# Side-chain changes in a minibinder against the thioesterase YigI

The target was the medium/long-chain acyl-CoA thioesterase YigI from Burkholderiales.

Target sequence: MANTPVSHAEPLDDAVAAKIRASFDKQGVMMHWDAQISHLADGHCEISLPFSDKVNQQHGYFHGGVIGAIADSAGGYAGYTRISPDQELVTAEYKLNILAPGKGDTLVGRGQVVKAGRTLIVATAELFVIDGGKWTLCAMMQQTLFVLAANPSASASPTSR

Starting binder sequence: SNEEDDRFVEIVEQAVQRTGAPTGEDFDEFMALIRIIARRGEDALTDEQEAAFLRFVARILAN

Predicted complex (target, then binder):
Amino acid sequence: MANTPVSHAEPLDDAVAAKIRASFDKQGVMMHWDAQISHLADGHCEISLPFSDKVNQQHGYFHGGVIGAIADSAGGYAGYTRISPDQELVTAEYKLNILAPGKGDTLVGRGQVVKAGRTLIVATAELFVIDGGKWTLCAMMQQTLFVLAANPSASASPTSR
Amino acid sequence: SNEEDDRFVEIVEQAVQRTGAPTGEDFDEFMALIRIIARRGEDALTDEQEAAFLRFVARILAN
């Protein structure tokens, strides 16, 4: 097993991974920005995004809205790894803290589940800019996500409404 | 761990405070359920507690 990175997460079920990657690929804005899922595992999602004119704010930094969108998707997809493929998540609330300027050649969002239950998932995302190989934490997001039942309109399960 | 449980509760508490739902006695009741969930998981709730929790969730989402 030489040169294999050490992983702290369980392998992700193939059907779950396929659903997440398909969902990400359908996000037109992510495709427009050349964003990619760079890591996906049980409880984890990493999204990377190259700097370009498409994501620039007026001073050569990643736009705060772009940082927010990457954080939201990285944390949200980390949450999706903890539900079945026929379930959905909805964001009840999130908080984004900008900690440093978004200057760099690459933005990386690392989403991680804090805890996941049947109904409630709490996730975080750490946002890094990479500049000349140096990683700087530039933002953090906390998210509260609720699990929608597979059949939320059915009268048999009022708890999913 | 106790640190992870505390962080979970803290994040949820801040989220509820920022959204403003629930409030008052409903806030206290909701957070008591959250503390049970954090420490012992959602399966530790009684049927009545789970029903109450899911009603809170539905109200939060309706905002």

All complexes described here were modelled, and the binding outcomes drawn from them are predictions, not measurements.

Trial 1. The binder changes Ile11→Gly/Val57→Tyr made a poorer predicted binder than the starting design, which remained the parent sequence. Ile11, in helix 1, had rested against the target's Val122 and Gln142, and Val57, in helix 3, against its Phe146. The variant could not be placed reliably on the target. Glycine removes a side chain and loosens a helix, while tyrosine adds bulk, so either could have been responsible.

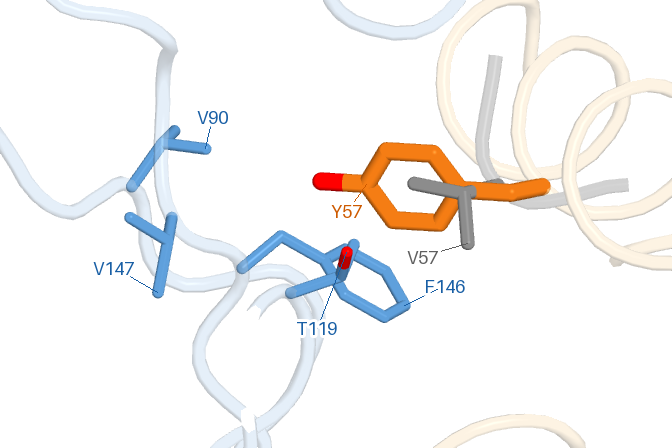
Val57→Tyr overlaid on the parent's pose near target Val90, Thr119 and Phe146, with the old side chain gray, the new one orange and target residues blue. In every panel, a dashed line is a polar contact in that particular model; a bond that most other predictions lack is treated as absent in the text.

Trial 2. Ile11→Leu/Phe53→Ile underperformed in silico. In the parent sequence, Ile11 met the target's Val122 and Gln142, and Phe53 lay against its Thr119. Both replacements were hydrophobic, yet no dependable binding mode emerged, suggesting that shape mattered at one or both positions.

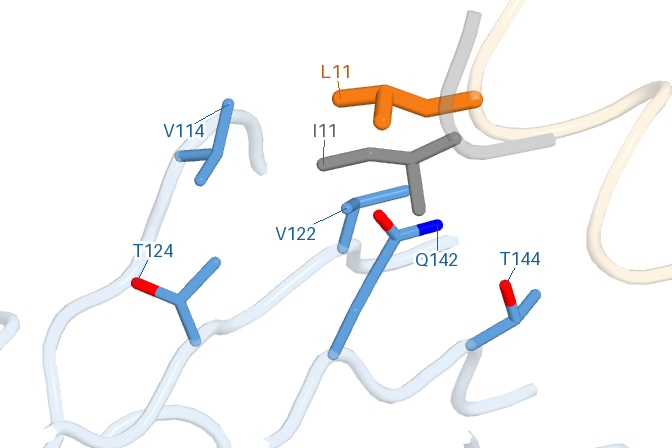
Ile11→Leu beside target Val114, Val122 and Gln142.

Trial 3. With Ile11→Ala alone, the design was less likely to bind, by the model. Its position on the target became uncertain. A methyl group probably could not fill the space that isoleucine had occupied against the target's Val122 and Gln142.

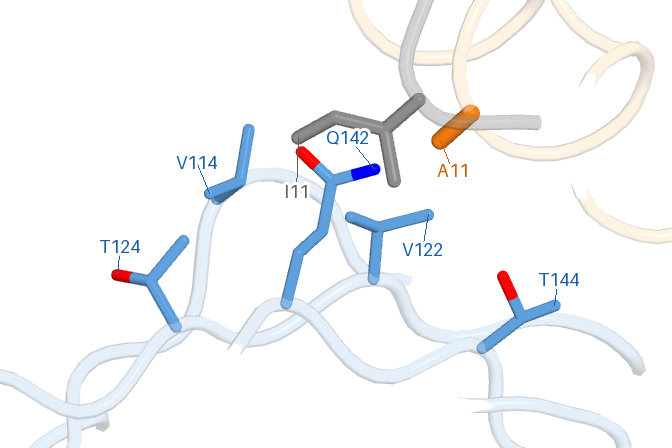
Ile11→Ala with target Val122, Thr124 and Gln142.

Trial 4. Ile11→Val/Glu42→Trp came out behind in the prediction. Glu42, in a binder loop, had hydrogen-bonded to the backbone of the target's Arg118 and Thr119 and to the Thr119 side chain, and had formed a salt bridge with Arg118. Tryptophan cannot reproduce that chemistry, but valine also shortened position 11, and with no credible complex the effects could not be separated.

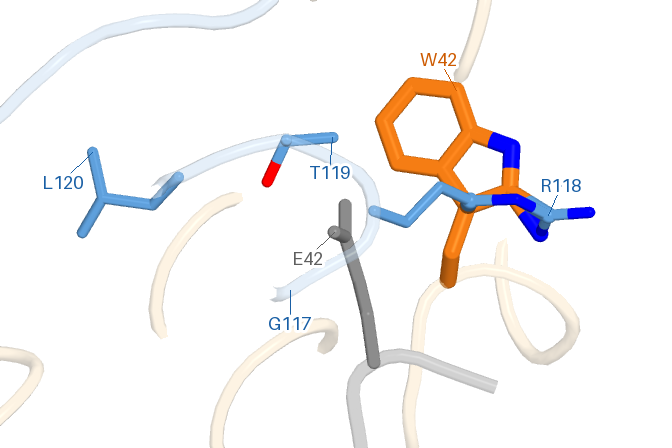
Glu42→Trp beside the target segment from Gly117 to Leu120.

Trial 5. Thr19→His left the modelled interaction about the same and was not kept. Thr19, in helix 1, had leaned on the target's Glu93, whereas histidine only grazed Ala92 and Glu93. Elsewhere, binder Glu42 gained contact with target Gly117. Close contact at position 19 appeared to contribute little.

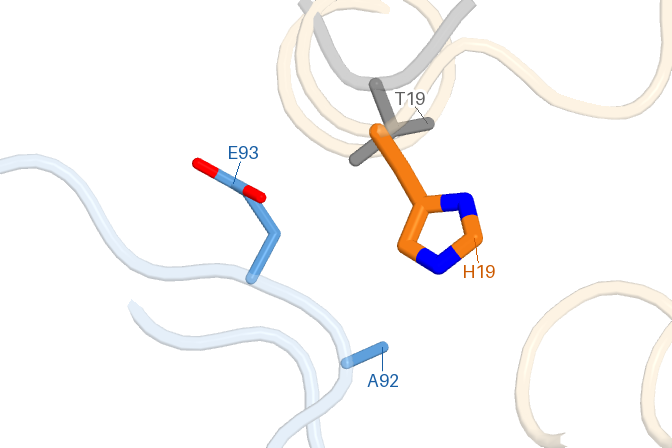
Thr19→His near target Ala92 and Glu93.

Trial 6. After Asp43→Trp, the modelled interaction got weaker. This binder loop residue had formed a salt bridge with the target's Arg118, and the variant found no well-defined placement. Loss of the negative charge, the bulk of the indole ring, or both may have been the cause.

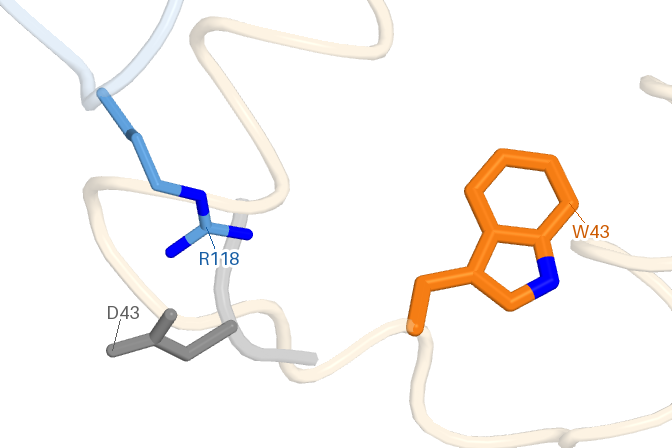
Asp43→Trp superimposed on the parent's pose, with target Arg118.

Trial 7. Glu42→Tyr gave a poorer predicted binder. The model could not settle on a complex, and here the change at position 42 stood alone. A carboxylate can accept hydrogen bonds from neighbouring backbone amides, and a neutral phenol was probably a poor substitute against the target's Arg118 and Thr119.

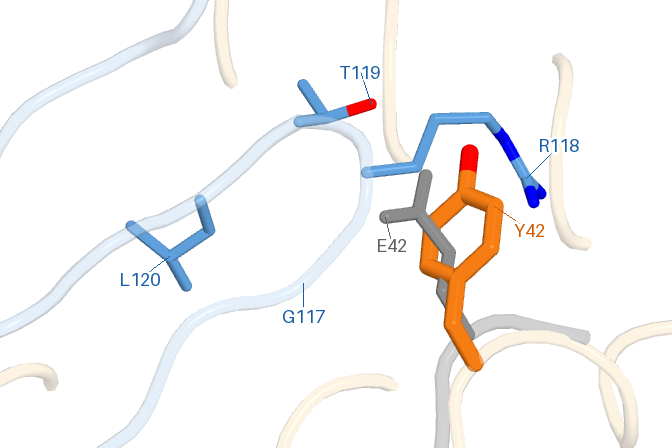
Glu42→Tyr laid onto the parent's pose beside target Gly117, Arg118, Thr119 and Leu120.

Trial 8. The pair Ala15→Leu/Leu61→Phe underperformed the parent sequence in silico. Ala15, in helix 1, had touched the target's Glu93, while Leu61, in helix 3, had nestled among its Val90, Ala92 and Phe146. Either larger side chain may have fitted badly, but the variant's placement was too uncertain to tell which.

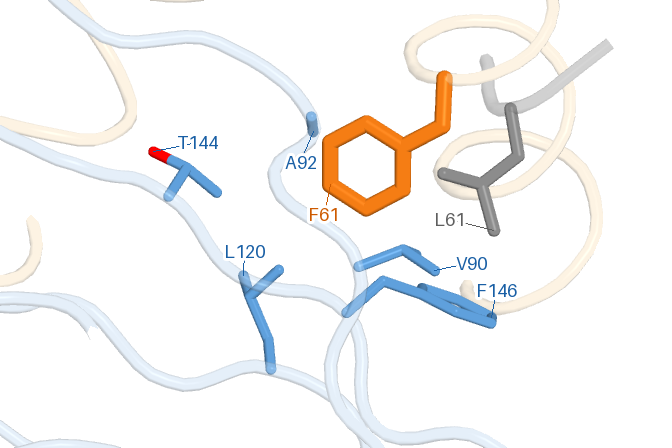
Leu61→Phe among target Val90, Ala92 and Phe146.

Trial 9. Ala15→Tyr/Glu50→Tyr came out ahead in the prediction and became the parent sequence. Where alanine had reached only the target's Glu93, Tyr15 also covered Ala92, Thr144 and Phe146. Position 50, in helix 3, exchanged a salt bridge with target Arg118 for packing against that residue and a hydrogen bond to Thr119. Binder Glu42 also lost its salt bridge to Arg118, but settled against target Gly117 and Thr119 and bonded to the Leu120 backbone. Binder Arg18 and Thr19 lost their packing against target Lys95 and Glu93, respectively. Broader coverage by the rings plausibly outweighed the losses, though neither change could be credited alone.

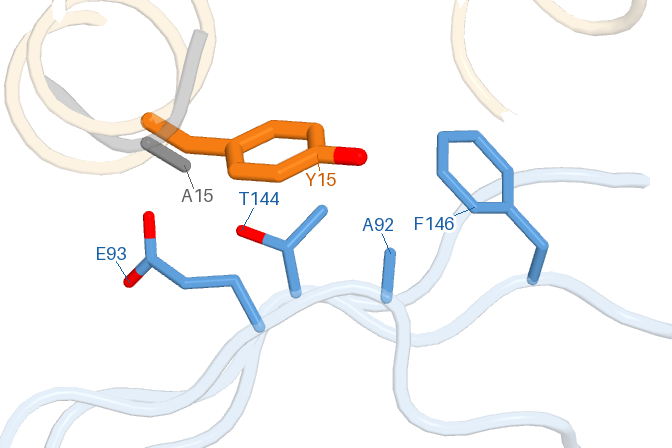
Ala15→Tyr with target Ala92, Glu93, Thr144 and Phe146.

Trial 10. Ile11→Met made the design far less likely to bind, by the model. No trustworthy arrangement replaced the one in which Ile11 met the target's Val122 and Gln142. Since both small alanine and long, flexible methionine had fallen behind as single changes, the site seemed to favor isoleucine's compact, branched shape.

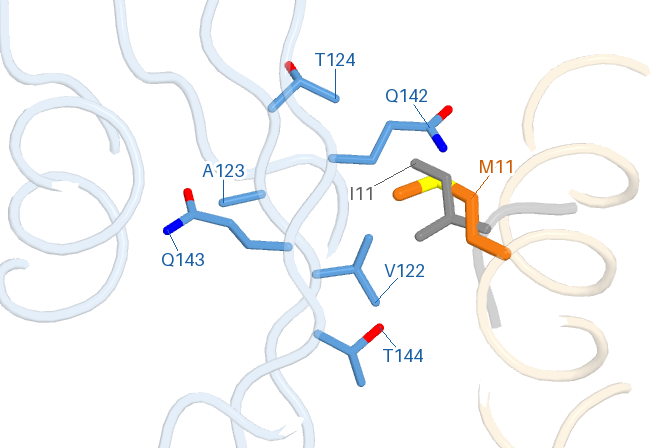
Ile11→Met near target Val122, Thr124, Gln142 and Thr144.

Trial 11. With Glu42→Tyr/Tyr50→Thr, the modelled interaction got much weaker. The changes removed both the carboxylate that had held the target backbone from Arg118 to Leu120 and the ring that had lain against Arg118, and no convincing complex resulted. Glu42→Tyr had been unfavorable by itself in trial 7, so the share due to Thr50 was unknown.

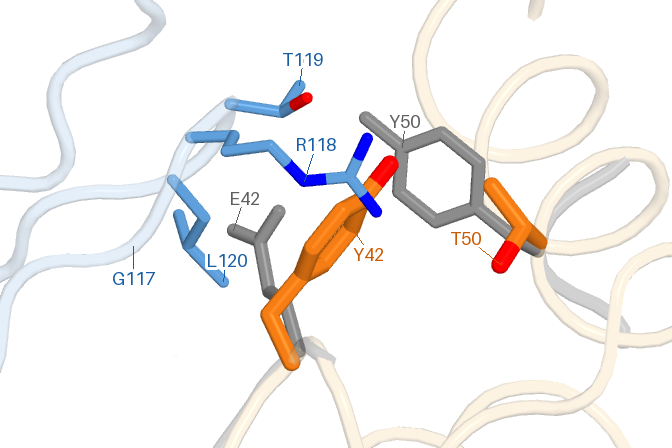
Glu42→Tyr/Tyr50→Thr overlaid on the parent's pose at target Gly117 to Leu120.

Trial 12. Tyr15→His outperformed the parent sequence in silico and was carried forward. Histidine gave up the target's Phe146, stayed against Ala92, Glu93 and Thr144, and added a hydrogen bond to Thr144. Binder Arg18 and Leu61 gained contact with target Lys95 and Val90, respectively, and binder Glu42 gained a hydrogen bond to target Thr119. A well-placed polar group appeared to be worth more here than a larger ring.

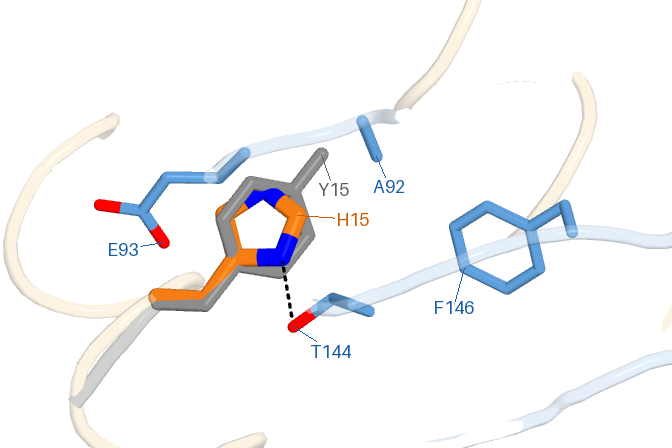
Tyr15→His beside target Ala92, Glu93, Thr144 and Phe146.

Trial 13. Arg18→Glu came out far behind in the prediction. Arg18, in helix 1, had formed a salt bridge with the target's Glu93 and lain along its Lys95 despite their like charges. Glutamate instead put a negative charge beside Glu93, probably turning attraction into repulsion. Its binder neighbours shifted too: Gln14 traded a hydrogen bond to target Gln142 for contact with Lys95, and His15 left target Ala92 for Tyr94 and the Gln142 backbone.

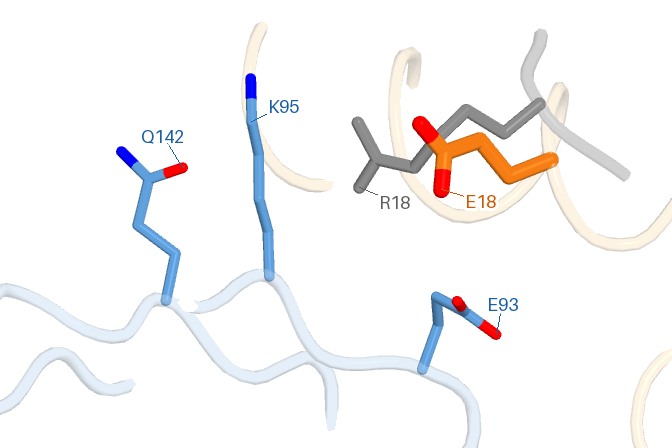
Arg18→Glu with target Glu93, Lys95 and Gln142.

Trial 14. His15→Asp produced a far better predicted binder, which became the parent sequence. Aspartate no longer reached the target's Ala92, but kept contact with Glu93 and the hydrogen bond to Thr144, and made new ones to Gln142 and the Thr144 backbone. Binder Arg18 now also pressed against target Glu93 and bonded to the Tyr94 backbone. The short carboxylate seemed well matched to the donors on these strands, enough to offset any cost of lying near Glu93.

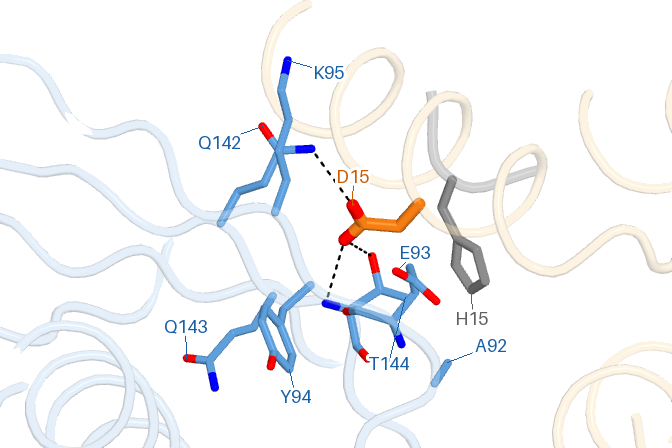
His15→Asp among target Glu93, Tyr94, Gln142 and Thr144.

Trial 15. Phe53→Tyr underperformed by a wide margin in silico. The phenyl ring in helix 3 had rested on the target's Thr119 and Leu120, and tyrosine replaced that packing with a hydrogen bond to Thr119. Binder Glu42 regained its salt bridge with target Arg118 but lost Gly117 and the Leu120 backbone, while binder Tyr50 came away from Arg118. Accommodating the hydroxyl apparently disturbed the fit around the whole target loop.

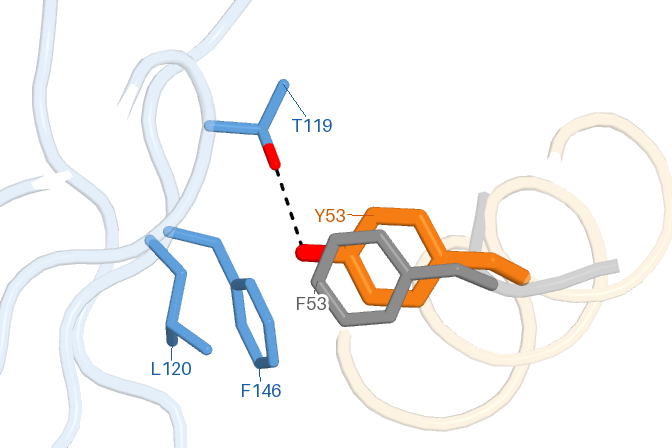
Phe53→Tyr near target Thr119, Leu120 and Phe146.

Trial 16. Glu13→Met came out about level in the prediction, and the parent sequence was retained. Neither side chain at this helix 1 position made lasting contact with the target, which probably explains the indifference.

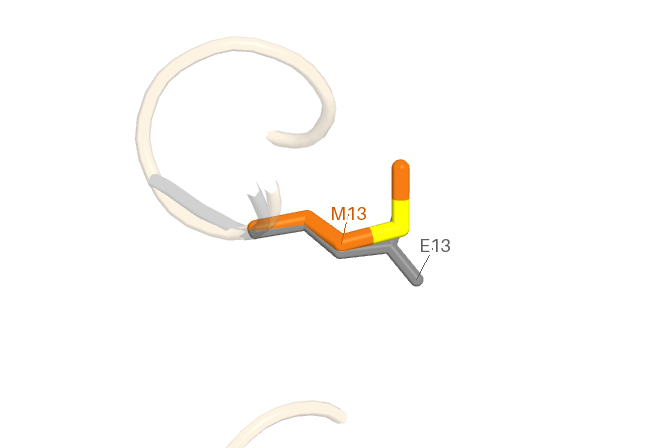
Glu13→Met, with no target residue near enough to be drawn.

Trial 17. Phe8→Leu left the design much less likely to bind, by the model. Phe8, in helix 1, had spanned the target's Lys115, Leu120 and Val122, and the variant had no reliable position on the target. Leucine, although hydrophobic, presumably lacked the ring's breadth and flat face.

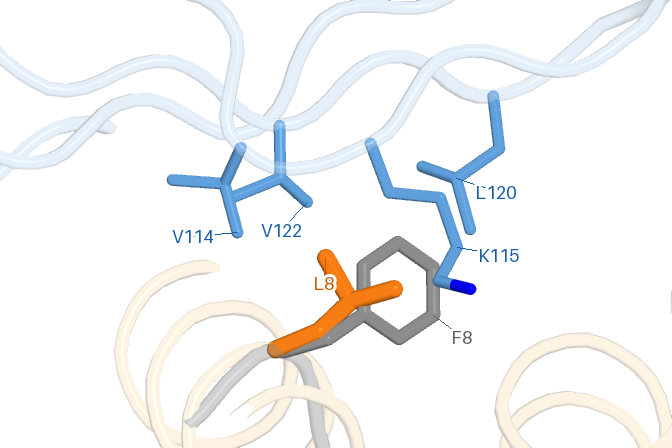
Phe8→Leu superimposed on the parent's pose with target Val114, Lys115, Leu120 and Val122.

The best design overall was that of trial 14. It differed from the start by Ala15→Asp/Glu50→Tyr and was a far better predicted binder, with a confidently modelled interface.

Final binder sequence: SNEEDDRFVEIVEQDVQRTGAPTGEDFDEFMALIRIIARRGEDALTDEQYAAFLRFVARILAN

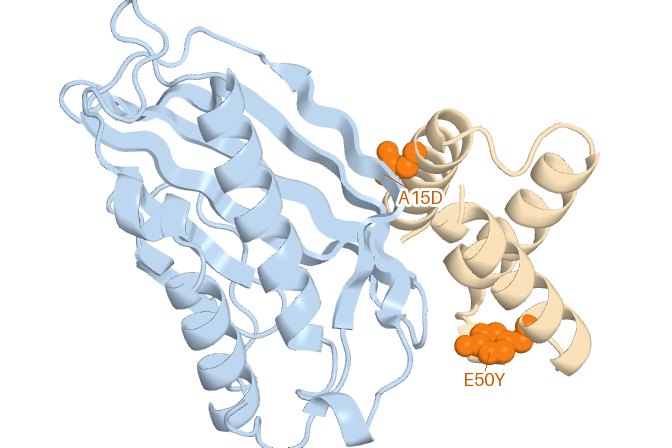
The whole final complex, with the target pale blue, the binder pale orange and the changed side chains Asp15 and Tyr50 as orange spheres.

Along the target's strands, the predictions favored closely fitted hydrophobic side chains beside a polar network. The binder's aromatic Phe8 and branched Ile11 covered the patch around target Val122. Binder Val57, Ile60 and Leu61 gathered around target Phe146, although none was tested alone. Binder position 15 did best with aspartate, a short hydrogen-bond acceptor for target Gln142 and Thr144, and position 18 with a positive charge facing target Glu93.

At the target loop around Arg118, the predictions favored the binder's acidic Glu42 for backbone hydrogen bonds and Asp43 for a salt bridge, with the plain phenyl ring of Phe53 alongside. Binder Tyr50 fitted there too, though its benefit was never isolated. The changes to avoid were reshaping position 8 or 11, replacing the loop acids with bulky aromatics, reversing the charge at 18, and adding a hydroxyl at 53, where a new hydrogen bond came at the expense of existing packing.